Side-chain replacements in a minibinder against a ChrR-like cupin

The surface covered by the binder was a patch of loops and short stretches of strand on a ChrR-like cupin domain-containing protein from Pseudomonadota. The binder was a 68-residue miniprotein of two helices. All structures were computed models, and all effects on binding were predicted from them, not measured.

Target sequence: MHSKLICAAALMSAAMLAQAAEPPVVALTPTQMKWSSQGGLALPGMEQALLIGAPDKPGPYTIRLKFPAGFKLAPHTHTDSREITILSGSWYTGYGEKTDPAALKKLPAGSFYTEPAGVPHYVEVREPTIIQVSGTGPSGRKFVDPAVEK

Starting binder: SSSSLEEMREQLRWLERYLDFLFEMAEDIRKSANSEDPEDYEYLKEGLRQQMKNFMQQMQEFKEKFLQ

Computed backbone of the complex, before any changes:
């Protein structure tokens, strides 16, 4: 009887401690970003800065991504739902399995949009652009057209 | 060792993909040069300049690490 109560209390205490774990205390200025051009889901020309967590690890993440003018992404999906804020420049995006230039929506700095898990979307960048992305890892990327896989 | 060879092969693949990106940027510049928005053309030129510099640095790093 008391052994089961002790085990239950220990499990509840561990769960309470896990739930009581504080979010990270983070305050970063733009010059404190640590940009990297390689790793995980990196693509040529793209840079990433980790703010909270990492997309390739389990758990919540917040990152910034930097793209040059001329960067494009063919239709693809992510394994997690992602929320995106456009911090500078502009972001041209649309939903679907095929890039449709007429369906691209321009999102200038200050814009917000979502990439729900499994929903195909595509991107075009026409000026230097920085976005902030939040999601819950692992964040996989899969191109709709397997011939595009890089 | 085999791990070093695997690393070199992966870096060569990365450099090859980077070259493909540079070629795409160059093509976009050619398409924008005639009657497109002049601001887009200037952004693409500066973008290509920066990406060529980044690529050259990565080529130098590869040479120093694997071809010395």
């Amino acid at each position: 009887m008391h052994s089961k109560l002790i085990c239950a209390a220990a499990l509840m205490s561990a769960a309470m401690l896990a739930q009581a774990a504080e979010p990270p205390v983070v305050a970063l200025t733009p010059t404190q970003m640590k940009w990297s051009s390689q790793g995980g889901l990196a693509l040529p020309g793209m840079e990433q800065a980790l703010l909270i967590g990492a997309p390739d690890k389990p758990g919540p993440y917040t990152i910034r991504l930097k793209f040059p003018a001329g960067f494009k992404l063919a239709p693809h999906t992510h394994t997690d739902s992602r929320e995106i804020t456009i911090l500078s420049g502009s972001w041209y995006t649309g939903y679907g399995e095929k890039t449709d230039p007429a369906a691209l929506k321009k999102l200038p700095a200050g814009s917000f949009y979502t990439e729900p898990a499994g929903v195909p979307h595509y991107v075009e960048v026409r000026e230097p652009t920085i976005i902030q992305v939040s999601g819950t890892g692992p964040s996989g990327r899969k191109f709709v057209d397997p011939a595009v896989e890089k | 060792s085999s791990s070093s060879l695997e690393e070199m092969r992966e870096q060569l693949r990365w450099l090859e993909r980077y070259l493909d990106f540079l070629f795409e940027m160059a093509e976009d510049i050619r398409k924008s040069a005639n009657s497109e928005d002049p601001e887009d053309y200037e952004y693409l030129k500066e973008g290509l300049r920066q990406q060529m510099k980044n690529f050259m640095q990565q080529m130098q790093e590869f040479k120093e690490k694997f071809l010395q």

At the outset, the binder's first helix gathered W14, R17, Y18 and F21 around target P44. On either side, binder Q11 hydrogen-bonded to target Q38, and binder D28 formed a salt bridge with target K72. From the second helix, Y43, L44 and Q51 met target E127, A69 and P68, respectively. Each mutant was made from, and compared with, the best design so far, called the parent sequence.

With F21→I, the predicted grip on the target loosened sharply. The phenylalanine had lain against target P44, G45, P68 and F71, and with isoleucine no reliable complex emerged. A shorter, branched side chain probably could not span those residues as the flat ring had.

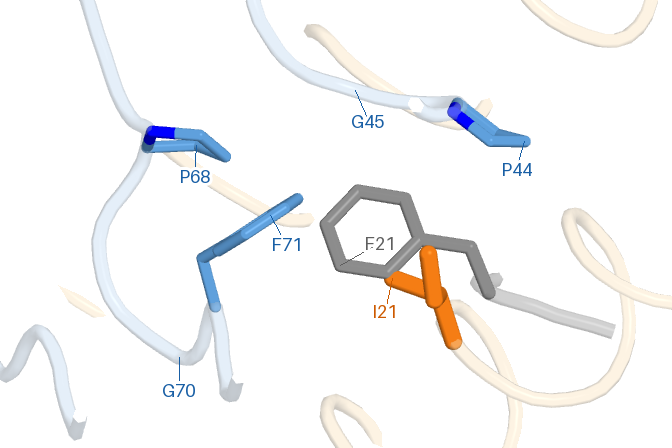
F21→I beside target P44, G45, P68 and F71, with the old side chain gray, the new one orange and target residues blue. In every panel, a dashed line is a polar contact in that particular model; a bond that most other predictions lack is treated as absent in the text.

The R17→D + F21→E + Y43→M mutant was predicted to be a far worse binder than the parent sequence. It put two carboxylates beside target P44 and removed the tyrosine that had hydrogen-bonded to target E127. No convincing binding mode remained, plausibly because burying charge on a nonpolar patch is costly.

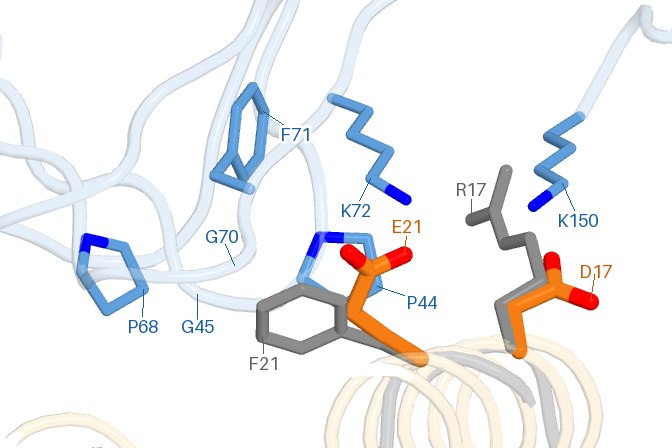
F21→E and R17→D overlaid on the earlier pose, near target P44, P68 and F71.

The computed verdict on W14→N + D40→E + L44→K was strongly detrimental. The tryptophan had covered target Q38, A42, L43 and P44, the leucine had rested on target A69, and the aspartate had only grazed target R126. The mutant could not be placed with confidence, perhaps because two hydrophobic contacts had turned polar.

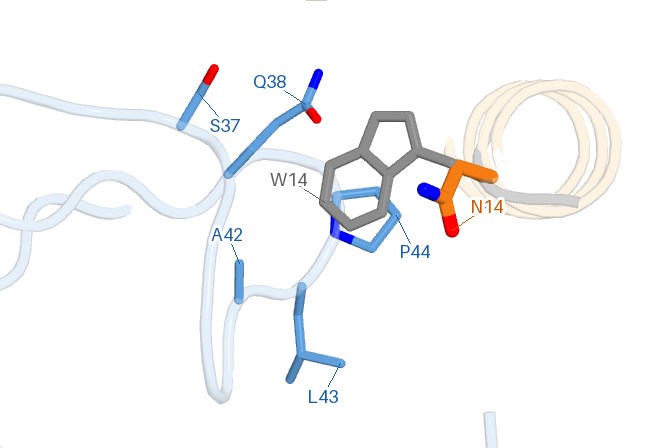
W14→N overlaid on the earlier pose, with target Q38, A42, L43 and P44.

With R13→H + E39→K + G47→S in place, the binder was predicted to outbind the parent sequence, and all three were kept. None of the old residues had made a steady contact. The new serine on the second helix sat against target A69 and hydrogen-bonded to its backbone, while the histidine brushed target K150 and the lysine stayed clear. The serine seemed the likeliest contributor, though it was not tested alone.

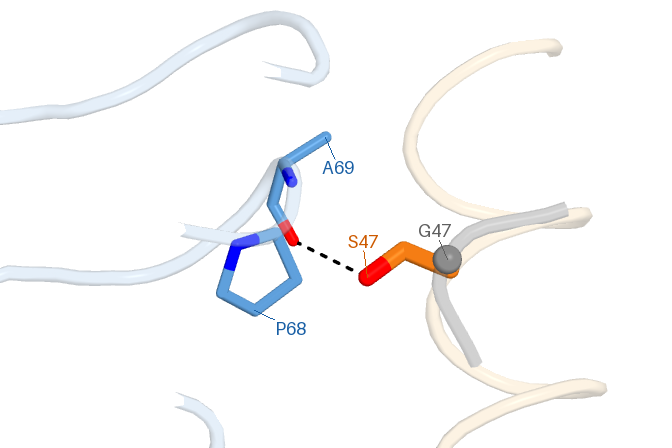
G47→S beside target P68 and A69.

Under R17→Q, predicted affinity went down steeply. The arginine had leaned on target P44, and the glutamine mutant had no dependable bound arrangement. In this background, the arginine's length or charge may have helped to seat the first helix.

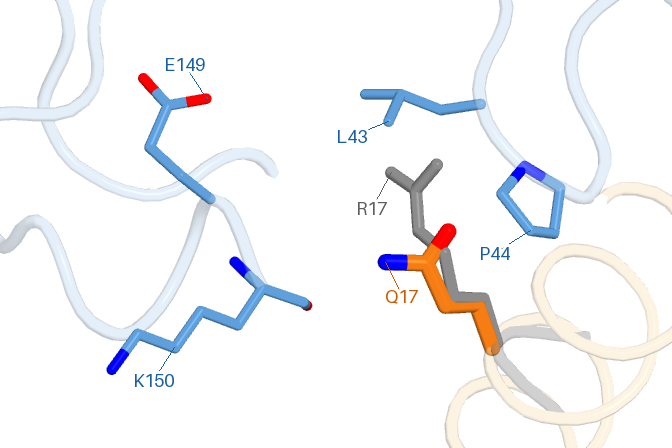
R17→Q overlaid on the earlier pose, with target L43, P44, E149 and K150.

The I29→V mutant's computed affinity decreased. Neither side chain at this first-helix position touched the target steadily, and binder L44 even gained a contact with target A69, so the contacts did not explain the loss.

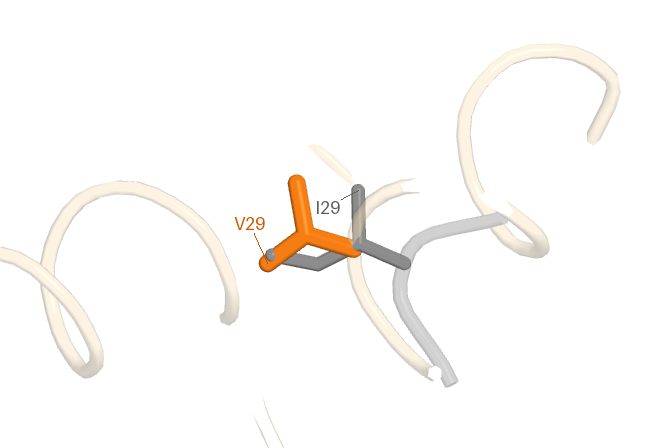
I29→V, with no target residue near enough to draw.

The modelled grip of the R17→H + F21→Y + D28→E mutant loosened greatly. The replacements altered two residues lying on target P44 and lengthened the salt-bridge partner of target K72, leaving no trustworthy complex. Tyrosine's hydroxyl may have fitted poorly among the target's prolines, but losing the arginine could have been enough.

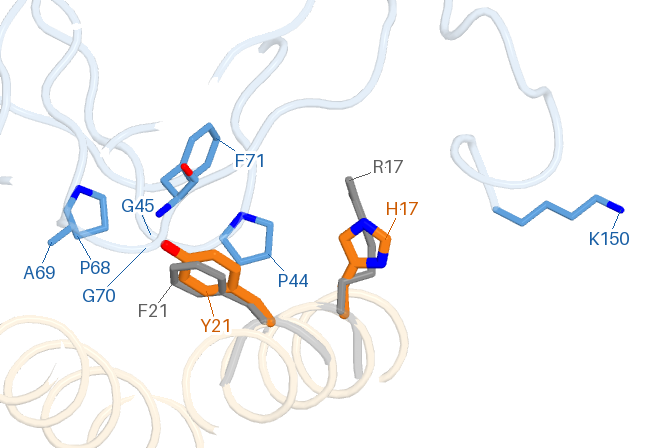
F21→Y and R17→H overlaid on the earlier pose, near target P44, P68 and F71.

The W14→F + R17→Q + K53→G mutant was a much poorer predicted binder than the parent sequence. Two side chains on the target's P44 loop became smaller, and no clear binding mode survived. Binder K53 had made no lasting contact, although glycine there might have destabilized the second helix.

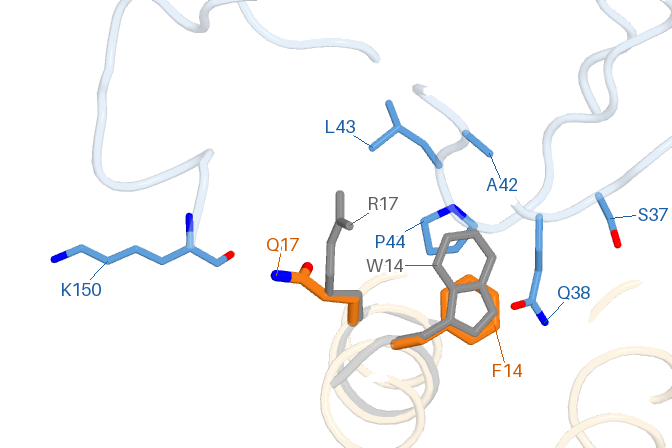
W14→F and R17→Q overlaid on the earlier pose, with target Q38, A42, L43 and P44.

For W14→F + R17→Q + D40→Q, the predicted effect was severely detrimental. The same two loop contacts were altered, now along with an aspartate at the fringe of target R126, and placement was again uncertain. Since R17→Q had done similar damage alone, this said little about its companions.

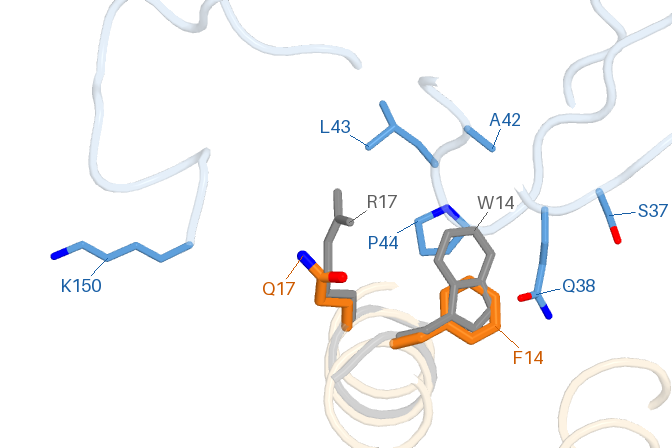
W14→F and R17→Q superposed on the earlier pose, near target A42, L43, P44 and K150.

With M25→L in place, the binder was expected to outperform the parent sequence, and the leucine was carried forward. From the first helix, methionine had only skimmed target A69, whereas leucine settled against target G70. Binder H13 also came to rest on target K150. Glycine leaves the backbone exposed, and a compact hydrophobic side chain may have covered it better.

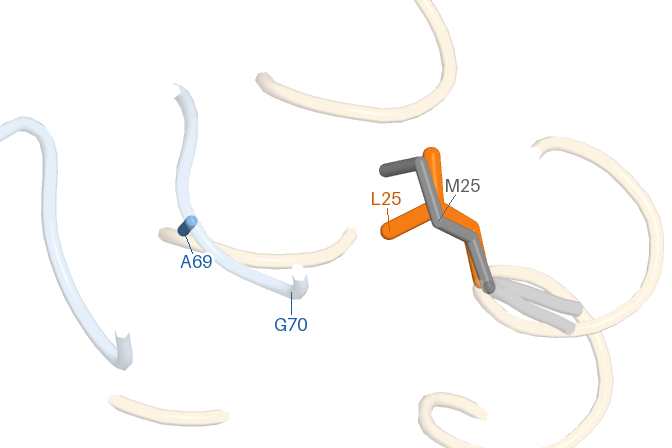
M25→L beside target A69 and G70.

Under Y18→W + L44→K + Q51→R, computed affinity fell a long way. The tyrosine had contacted target P44 and the glutamine target P68, while the leucine by now only grazed target A69 and G70. No credible complex formed, possibly because bulkier or charged side chains fitted poorly against this largely nonpolar surface.

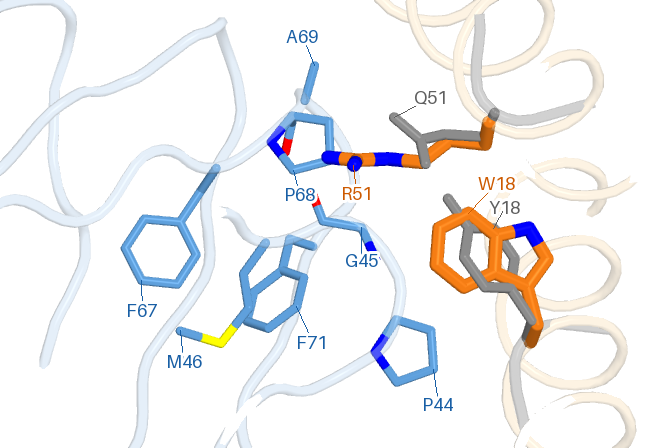
Q51→R and Y18→W overlaid on the earlier pose, with target P44, G45, P68 and A69.

The predicted affinity of the F21→M + Y43→F + S47→D mutant dropped heavily. It gave up the ring lying between target P44 and P68, removed a hydroxyl near target E127, and put a carboxylate where serine had bonded to the backbone of target A69. With no reliable bound structure, the lost ring and the new charge were both reasonable suspects.

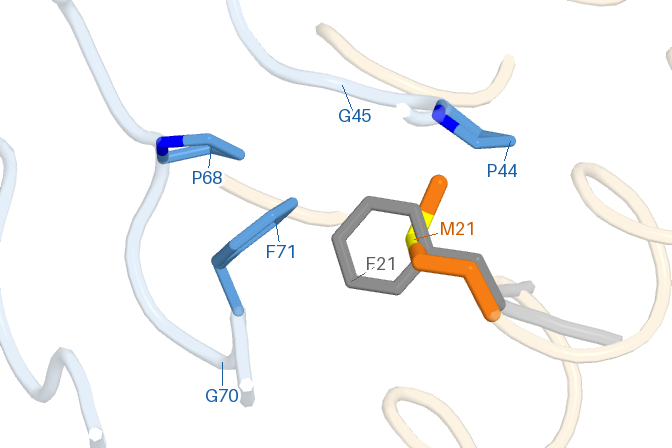
F21→M overlaid on the earlier pose, with target P44, G45, P68 and F71.

With R17→Q + D40→Q + N54→K, the modelled grip tightened, and this became the parent sequence. Binder Q17 lay on target P44 as the arginine had. Two second-helix positions without steady contacts now engaged: Q40 rested on target R126 and hydrogen-bonded to its backbone, and K54 formed a salt bridge with target E47. R17→Q had fared badly before, even in a mutant carrying D40→Q, so the new salt bridge, the intervening M25→L, or both may have made the arginine dispensable.

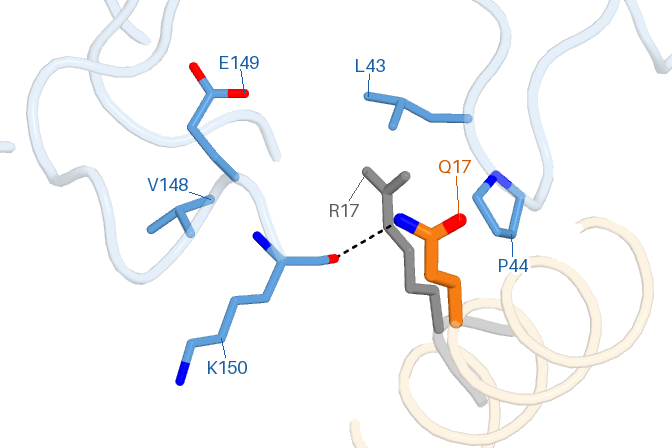
R17→Q beside target L43, P44, E149 and K150.

The W14→F + I29→V + Y43→I mutant was predicted to be a better binder than the parent sequence, and replaced it. Phenylalanine kept the tryptophan's contacts with target A42, L43 and P44, but not Q38. Isoleucine only brushed the target where tyrosine had covered E127 and P128, and valine stayed out of the interface. Binder F21 also lost target G45 and F71, and binder L25 lost target G70. These thinner contacts did not account for the gain, which came despite I29→V having been harmful alone in an earlier background.

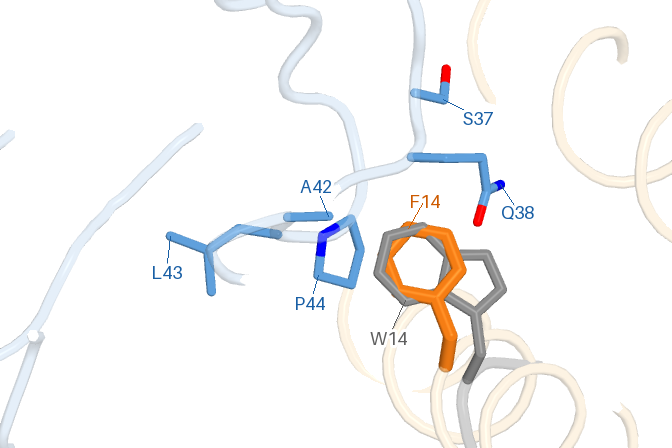
W14→F beside target Q38, A42, L43 and P44.

The computed verdict on Y18→F was inconsequential, and the tyrosine stayed. Both rings lay against target P44, suggesting that the ring made the contact and the hydroxyl added little.

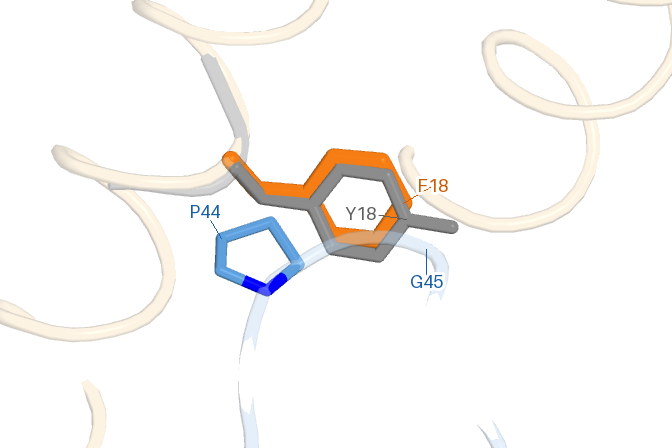
Y18→F beside target P44 and G45.

With S2→P + E10→S + F66→H in place, the binder was predicted roughly to match the parent sequence, which was retained. These positions, early in the first helix and late in the second, had no persistent contact with the target before or after.

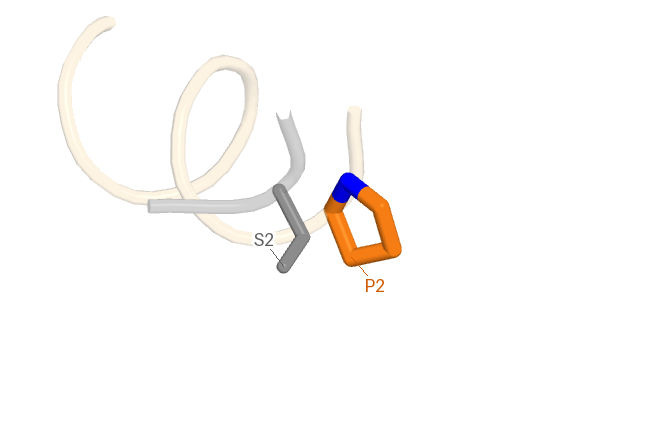
S2→P, with no target residue close enough to show.

Under S3→P + S32→K + Q50→E, predicted affinity held about steady, and the replacements were not adopted. Neither the two first-helix positions nor the one on the second helix engaged the target in either form, which probably explained the indifference.

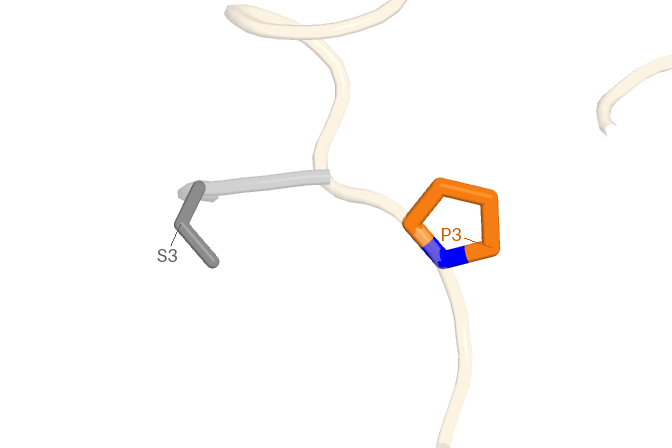
S3→P, with the old binder overlaid on the new pose and no target residue within drawing range.

The best design was therefore the one reached with W14→F + I29→V + Y43→I, which also carried R13→H, R17→Q, M25→L, E39→K, D40→Q, G47→S and N54→K. Its interface was modelled with confidence, and it was predicted to bind far better than the starting design.

Final binder: SSSSLEEMREQLHFLEQYLDFLFELAEDVRKSANSEDPKQYEILKESLRQQMKKFMQQMQEFKEKFLQ

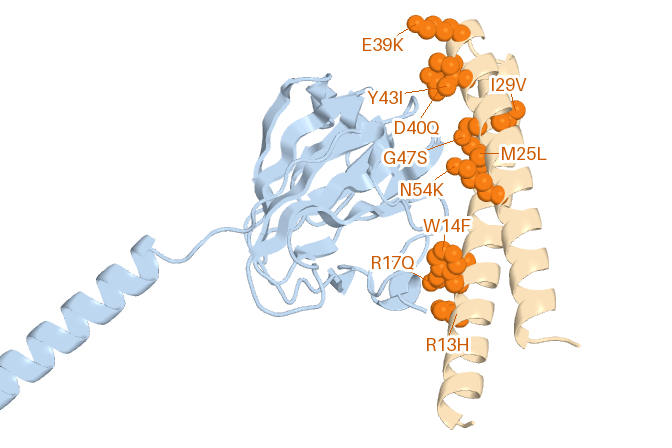
The whole final complex, with the target pale blue, the binder pale orange and side chains that differ from the start as orange spheres.

Overall, the predictions favored a cluster of aromatic rings around target P44. Binder position 21, bridging target P44 and P68, preferred phenylalanine: every mutant that replaced it fared far worse, though only isoleucine was tried alone. Position 18 accepted tyrosine or phenylalanine, and position 14 tryptophan or, in the later background, phenylalanine. Around that cluster, the favored binder had leucine at 25, L44 on target A69 and Q51 on target P68. Its polar anchors were S47 and Q40, bonded to the backbone of target A69 and R126, and D28 and K54, paired with target K72 and E47, although none was tested singly.

The predictions disfavored combinations that put charge at binder positions 21, 44, 47 or 51, or a small polar residue at 14. They also favored keeping arginine at 17 until other contacts had been added, after which glutamine served.